User: The target is a nucleotidyl transferase AbiEii/AbiGii toxin family protein from Glycomyces.

Target sequence: MADARRMTHDGAQLIGLVWRLVREGVFNRDDFVITGSARMLATGHRRRLSDIDIVARGETWRRTVELVRFGQGYTERTAISGAKVVRLCEGMVEVCDHWFMPESDTDELIDRADDIEGLRYMSLQDLKAYKEHLDRPKDRIDLALLERRTRPAAATLPTCALPERGNQLVGV

Starting nanobody: DVQLQESGGGLVQAGGSLRLSCAASGSSLTFYNVGWWRQAPGKEREFVARIKRDGKITLADSVKGRFTISIDSAENTLALQMNRLKPEDTAVYYCFAVYDDFYWGQGTQVTVSS

In silico complex, binder last:
């Protein structure tokens, strides 16, 4: 079972990879959403994950697929639904063009996402819905954690850290 | 680990009924959330129905009122009763079981002719 041996990574590292992909022009912030348990990095209920899951559309999705053609990523099929995904950044970033939940729509998922420190994260409603749907022991743990109050971790995650000068070079 | 084997697929006319069965071995289905997904030609797999360990049932909107899902704990089998079948129900139907990991059967073909 290849996934059973997956290492976990600090949430700040994983979000930093997403920001790198934005800075490099692979990801357009309007065209993707951070999905899955990574939403709990922003709420402060989790600090480490094995990877970060992205649902992307439009140019972001097309550029992700192109990276595979140039040997800068690979494809695989997910266990949860058999969906084709692209893995980037040594497998730490997973990108798909749709979410696995019944009747999910990519545009709606992205459009109703929460903007937290410059990145779109899956809404809490969508997060809870999929965990209730899957209902694995780890999903039940996460749902219980979400009922607890905690310090927002978003203040400790990387933000849009484009270089700033007194004369502004930052595109936000 | 649980092993799953589907049966009961076949050709049926629109408006007809079909019953799929999923036999489990290696573990009891009562330890898992269990259900069915399907994949039509040229499409991604889509959710059909699920029974949670606590007995809660969820059906996709497209099959509500027509499909019924059930477990026979004594026989360690999962069933999908499909009534009022439509050509749009044509797909390979997969049984699944979930605890920590996902387990899938090999699928059974259902073809609904008009």

All structures and changes in binding here are computed predictions, with nothing measured at the bench.

The first round is V98L in the nanobody's CDR3, numbering sequentially along each chain. How does it fare?

Reply: V98L ranks better and becomes the parent, the design that further mutations build on. Valine rests against the target's R136, while leucine keeps that contact and also reaches the target's L134. The longer hydrophobic side chain probably fills this spot more fully.

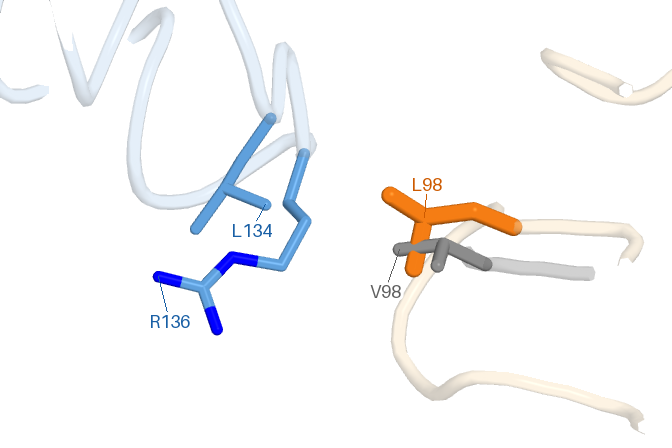
V98L beside the target's L134 and R136, with the old side chain gray, the new one orange and target residues blue. Throughout, dashed lines are the polar contacts of just the one model drawn; some don't hold up in repeat predictions, and the text doesn't count them.

User: What about F31D in CDR1?

Reply: F31D makes no real difference to the ranking, so the parent keeps F31. Neither residue holds a steady contact with the target, which may be why trading a ring for a charge matters so little.

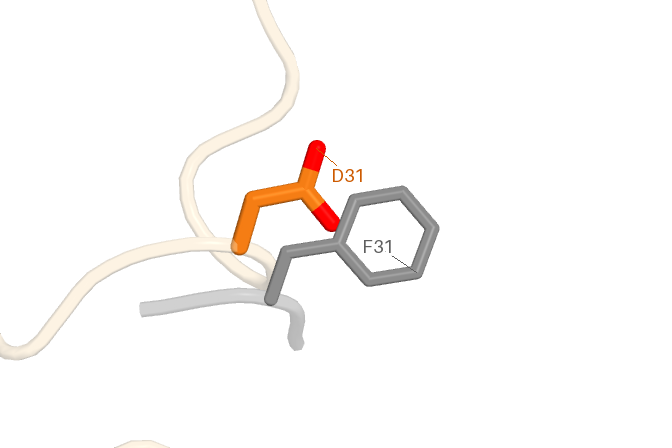
F31D, with no target residue near enough to show.

User: And F102M in CDR3?

Reply: F102M is a predicted gain and is carried forward. Phenylalanine lies against the target's I80 and L134, whereas methionine meets A79 and I80. In the framework, E44 gains a salt bridge to the target's R77, and W104 a hydrogen bond to the target's A79 backbone, though some other contacts go. The flexible side chain may let the nanobody settle more comfortably.

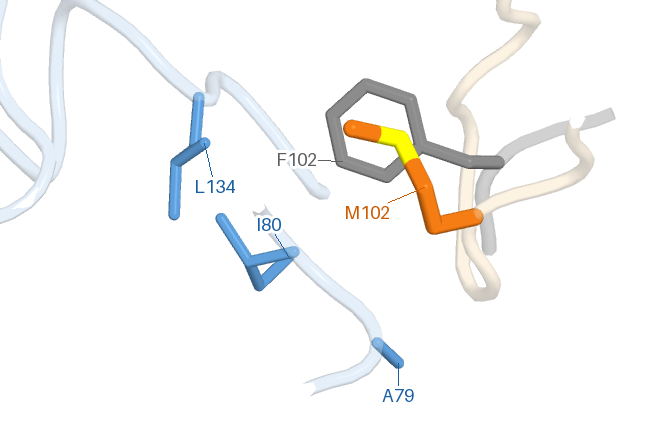
F102M with the target's A79, I80 and L134.

User: What happens with N33K in CDR1 and Y99F in CDR3 together?

Reply: The pair ranks far worse. In the parent, N33 hydrogen-bonds to the backbone of the target's L134, and Y99 leans on the target's P137. The variant cannot be placed reliably on the target, and this round cannot separate the two mutations.

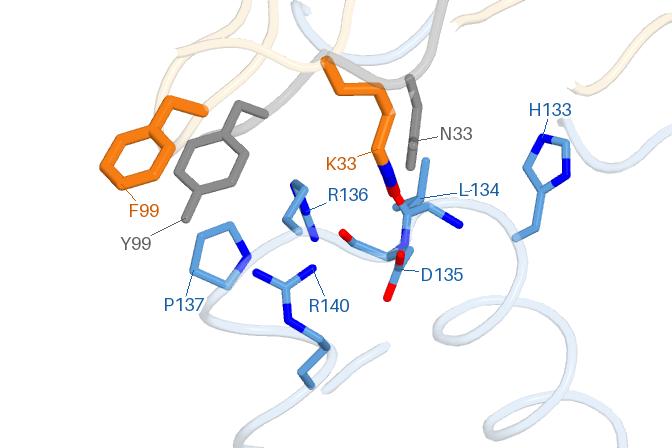
N33K and Y99F with the target's H133 through P137 and R140.

User: How about N33G with M102F?

Reply: That combination is a large predicted loss, with no dependable binding position. Glycine removes the side chain that bonds to the target's L134, and M102F undoes an earlier gain. Since earlier designs dock with F102, N33G is the likelier cause of the uncertain placement, though it is not tested alone.

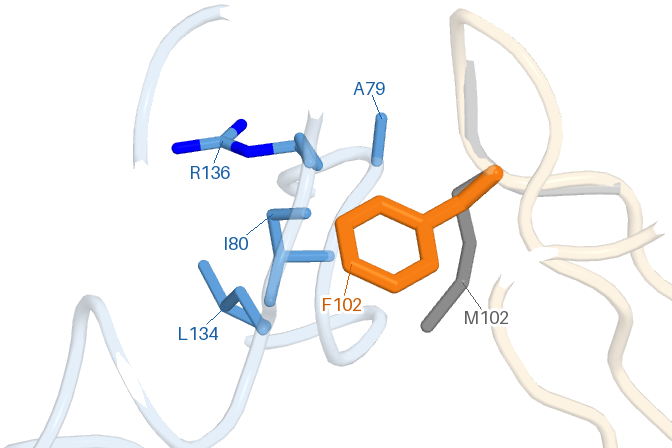
M102F laid onto the parent's pose, with the target's A79, I80, L134 and R136.

User: What does R53S in CDR2 do?

Reply: R53S is expected to hurt badly. Arginine makes a salt bridge and a backbone hydrogen bond with the target's D135, despite sitting near the target's positive R140. Serine only grazes R140. Losing the hold on D135 seems to outweigh any relief from charge repulsion.

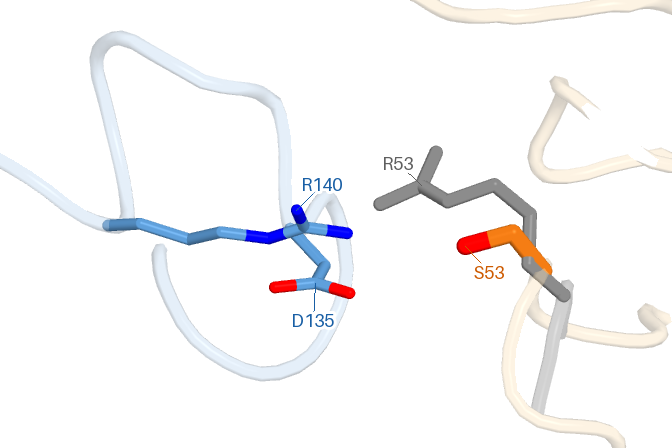
R53S with the target's D135 and R140.

User: And N33Y on its own?

Reply: N33Y ranks far below the parent. Asparagine's small amide bonds to the target's L134 backbone, and a bulky ring probably cannot reproduce that geometry. The modelled complex is too uncertain to show what tyrosine touches.

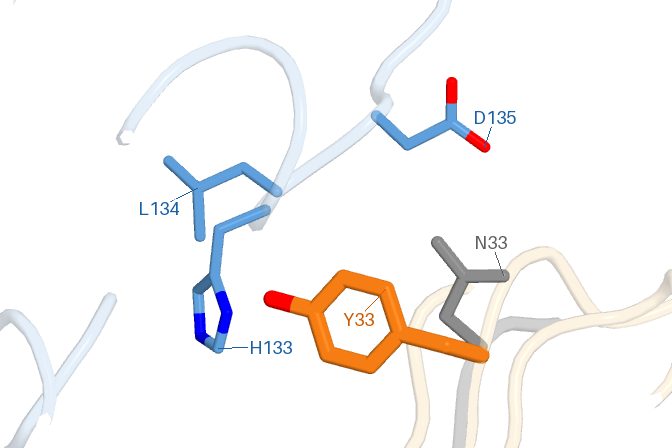
N33Y overlaid on the parent's pose, with the target's H133, L134 and D135.

User: How does D100N in CDR3 compare?

Reply: D100N ranks level with the parent and is not kept. Acid and amide both sit against the target's P137, suggesting that this contact does not need a negative charge.

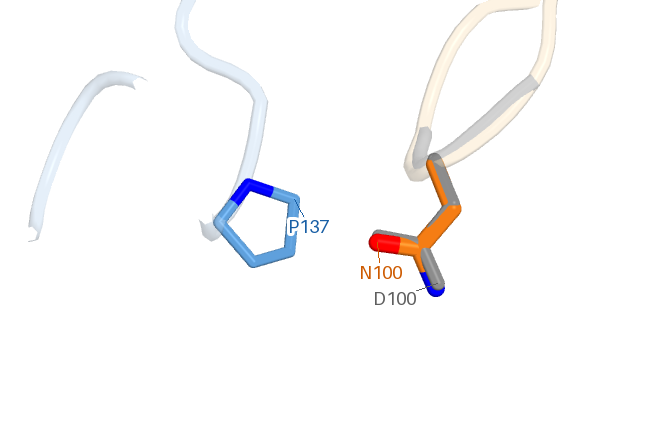
D100N beside the target's P137.

User: What about Y99A?

Reply: Y99A is a predicted loss. Tyrosine's ring rests on the target's P137, while alanine merely brushes that residue and R136. Aromatic rings pair well with proline, and a methyl group likely offers too little surface in exchange.

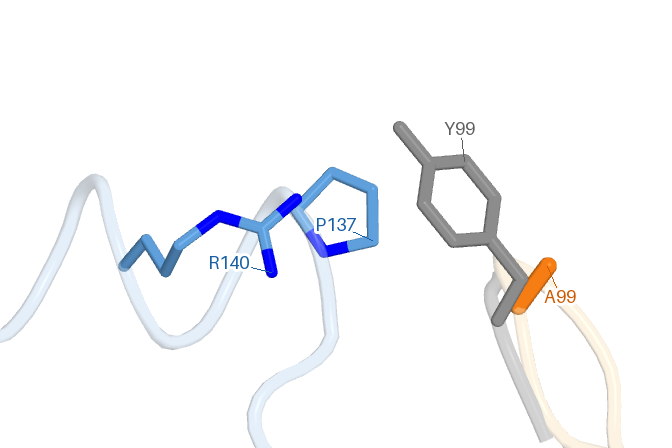
Y99A with the target's P137 and R140.

User: Suppose R50L in CDR2 comes with D100W?

Reply: Together they rank far worse, and no trustworthy pose emerges. Leucine cannot make R50's hydrogen bonds to the target's H133, and tryptophan adds considerable bulk where D100 meets the target's P137. Either or both could be responsible.

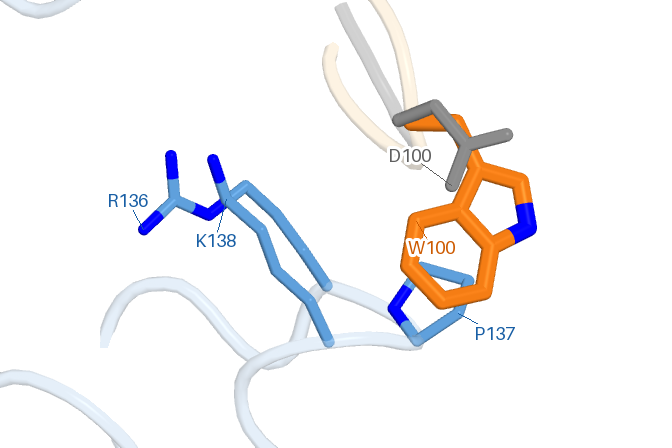
D100W placed on the parent's pose, with the target's R136, P137 and K138.

User: And D100Q?

Reply: D100Q leaves the ranking essentially unchanged, so D100 stays. Glutamine touches the target's P137 just as aspartate does, so there appears to be room for a slightly longer polar side chain.

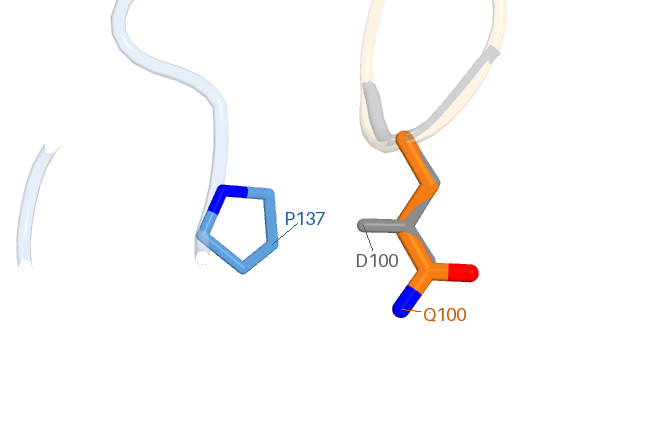
D100Q next to the target's P137.

User: What comes of N33I?

Reply: A large predicted loss comes with N33I, and the binding position becomes uncertain. Isoleucine is close to asparagine in size, but its side chain cannot hydrogen-bond to the target's L134 backbone. With the lysine, glycine and tyrosine variants, this suggests the position needs both a compact shape and a well-placed polar group.

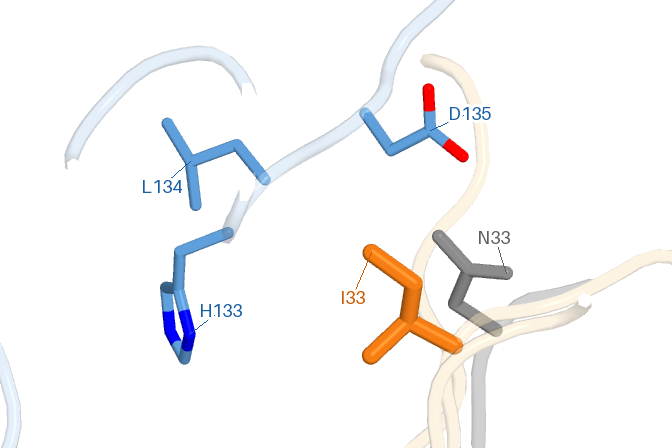
N33I with the target's H133, L134 and D135.

User: How does L98N fare?

Reply: L98N is expected to hurt greatly. Leucine nestles against the target's L134 and R136, whereas the asparagine variant has no reliable placement. The two side chains are similar in size, so the likely problem is putting a polar amide where nonpolar surface fits, as it does with valine or leucine.

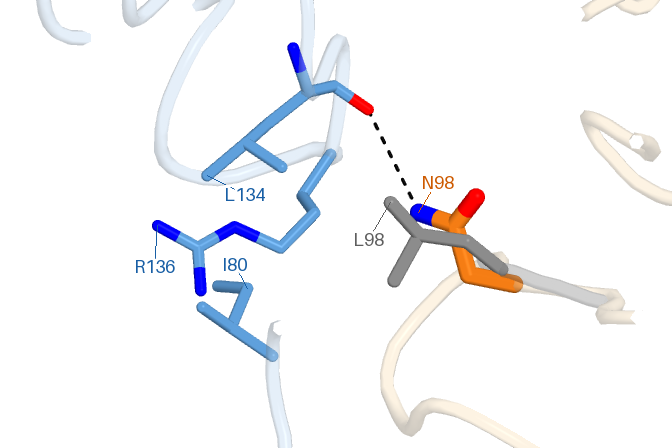
L98N with the target's I80, L134 and R136.

User: What about R50G?

Reply: R50G ranks much worse. Arginine lies along the target's H133 and hydrogen-bonds to both its backbone and its side chain, while glycine keeps no lasting contact. This isolates the value of R50 and suggests that losing it could suffice to explain the round with R50L.

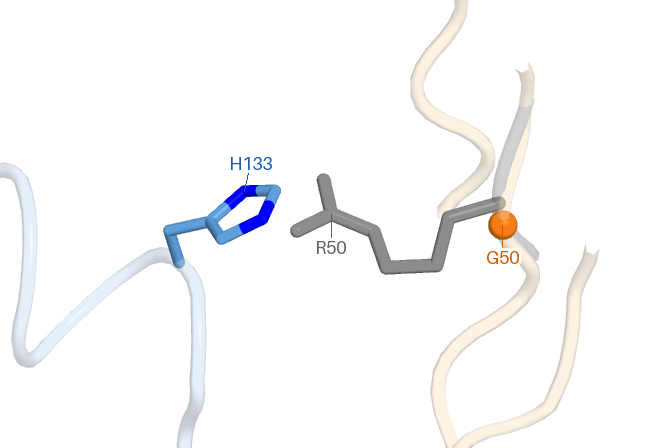
R50G beside the target's H133.

User: And Y99W?

Reply: With Y99W the design ranks worse. Tryptophan still meets the target's P137, but the nanobody's neighboring D100 loses its contact there, while W37 gains one with the target's F100. Since alanine also ranks worse, tyrosine may simply have the better size and shape.

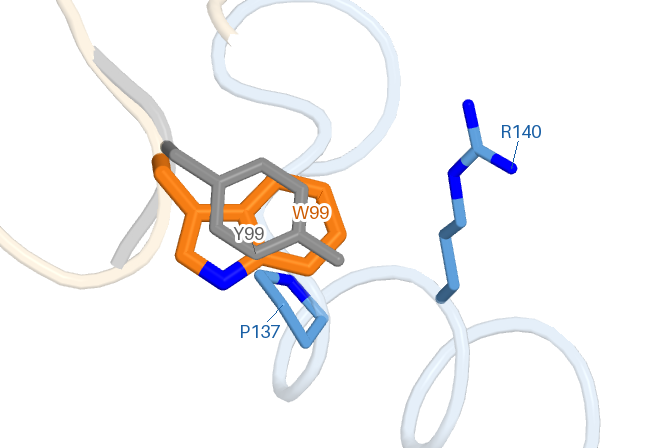
Y99W with the target's P137 and R140.

User: What happens when F31D is paired with D101E in CDR3?

Reply: The pair is expected to help and gives the new parent. Neither position has a steady target contact before or after, and the nanobody's D100 loses its contact with the target's P137, so the contacts do not explain the gain. F31D alone is neutral on an earlier parent and D101E is never tried alone, so the credit stays with the pair.

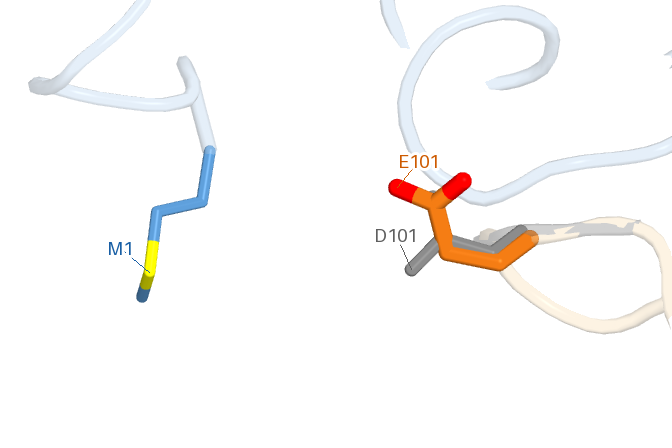
D101E with the target's M1.

User: Which design is best overall?

Reply: The design carrying F31D, V98L, D101E and F102M. It ranks far better than the start, and its predicted interface is moderately confident.

Final sequence: DVQLQESGGGLVQAGGSLRLSCAASGSSLTDYNVGWWRQAPGKEREFVARIKRDGKITLADSVKGRFTISIDSAENTLALQMNRLKPEDTAVYYCFALYDEMYWGQGTQVTVSS

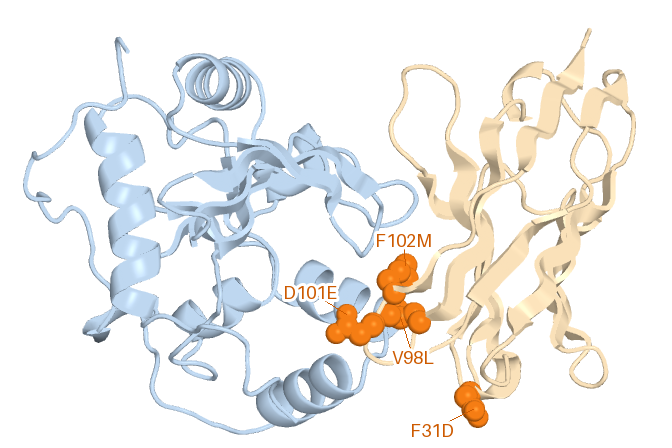
The whole final complex, with the target pale blue, the nanobody pale orange and the side chains that differ from the start as orange spheres.

User: What does this target want from a binder?

Reply: The predictions favor hydrogen bonds to the target's backbone from E132 to L134, supplied by the nanobody's K52, R50 and N33. Keep asparagine at 33 and arginine at 50; K52 is untested. Arginine is also strongly favored over serine at 53, although its bonds to the target's D135 are absent from the final model, leaving the reason uncertain.

In CDR3, they favor fitted hydrophobic contacts: leucine at 98 against the target's L134 and R136, tyrosine at 99 against its P137, and methionine at 102 against its A79 and I80. Framework residues, including E44, F47 and W104, extend the modelled interface but are never varied. Position 100 tolerates polar amides, and D31 with E101 is favored as a pair.

The changes to avoid are replacing N33, removing the arginines at 50 or 53, making 98 polar, and markedly shrinking or enlarging Y99.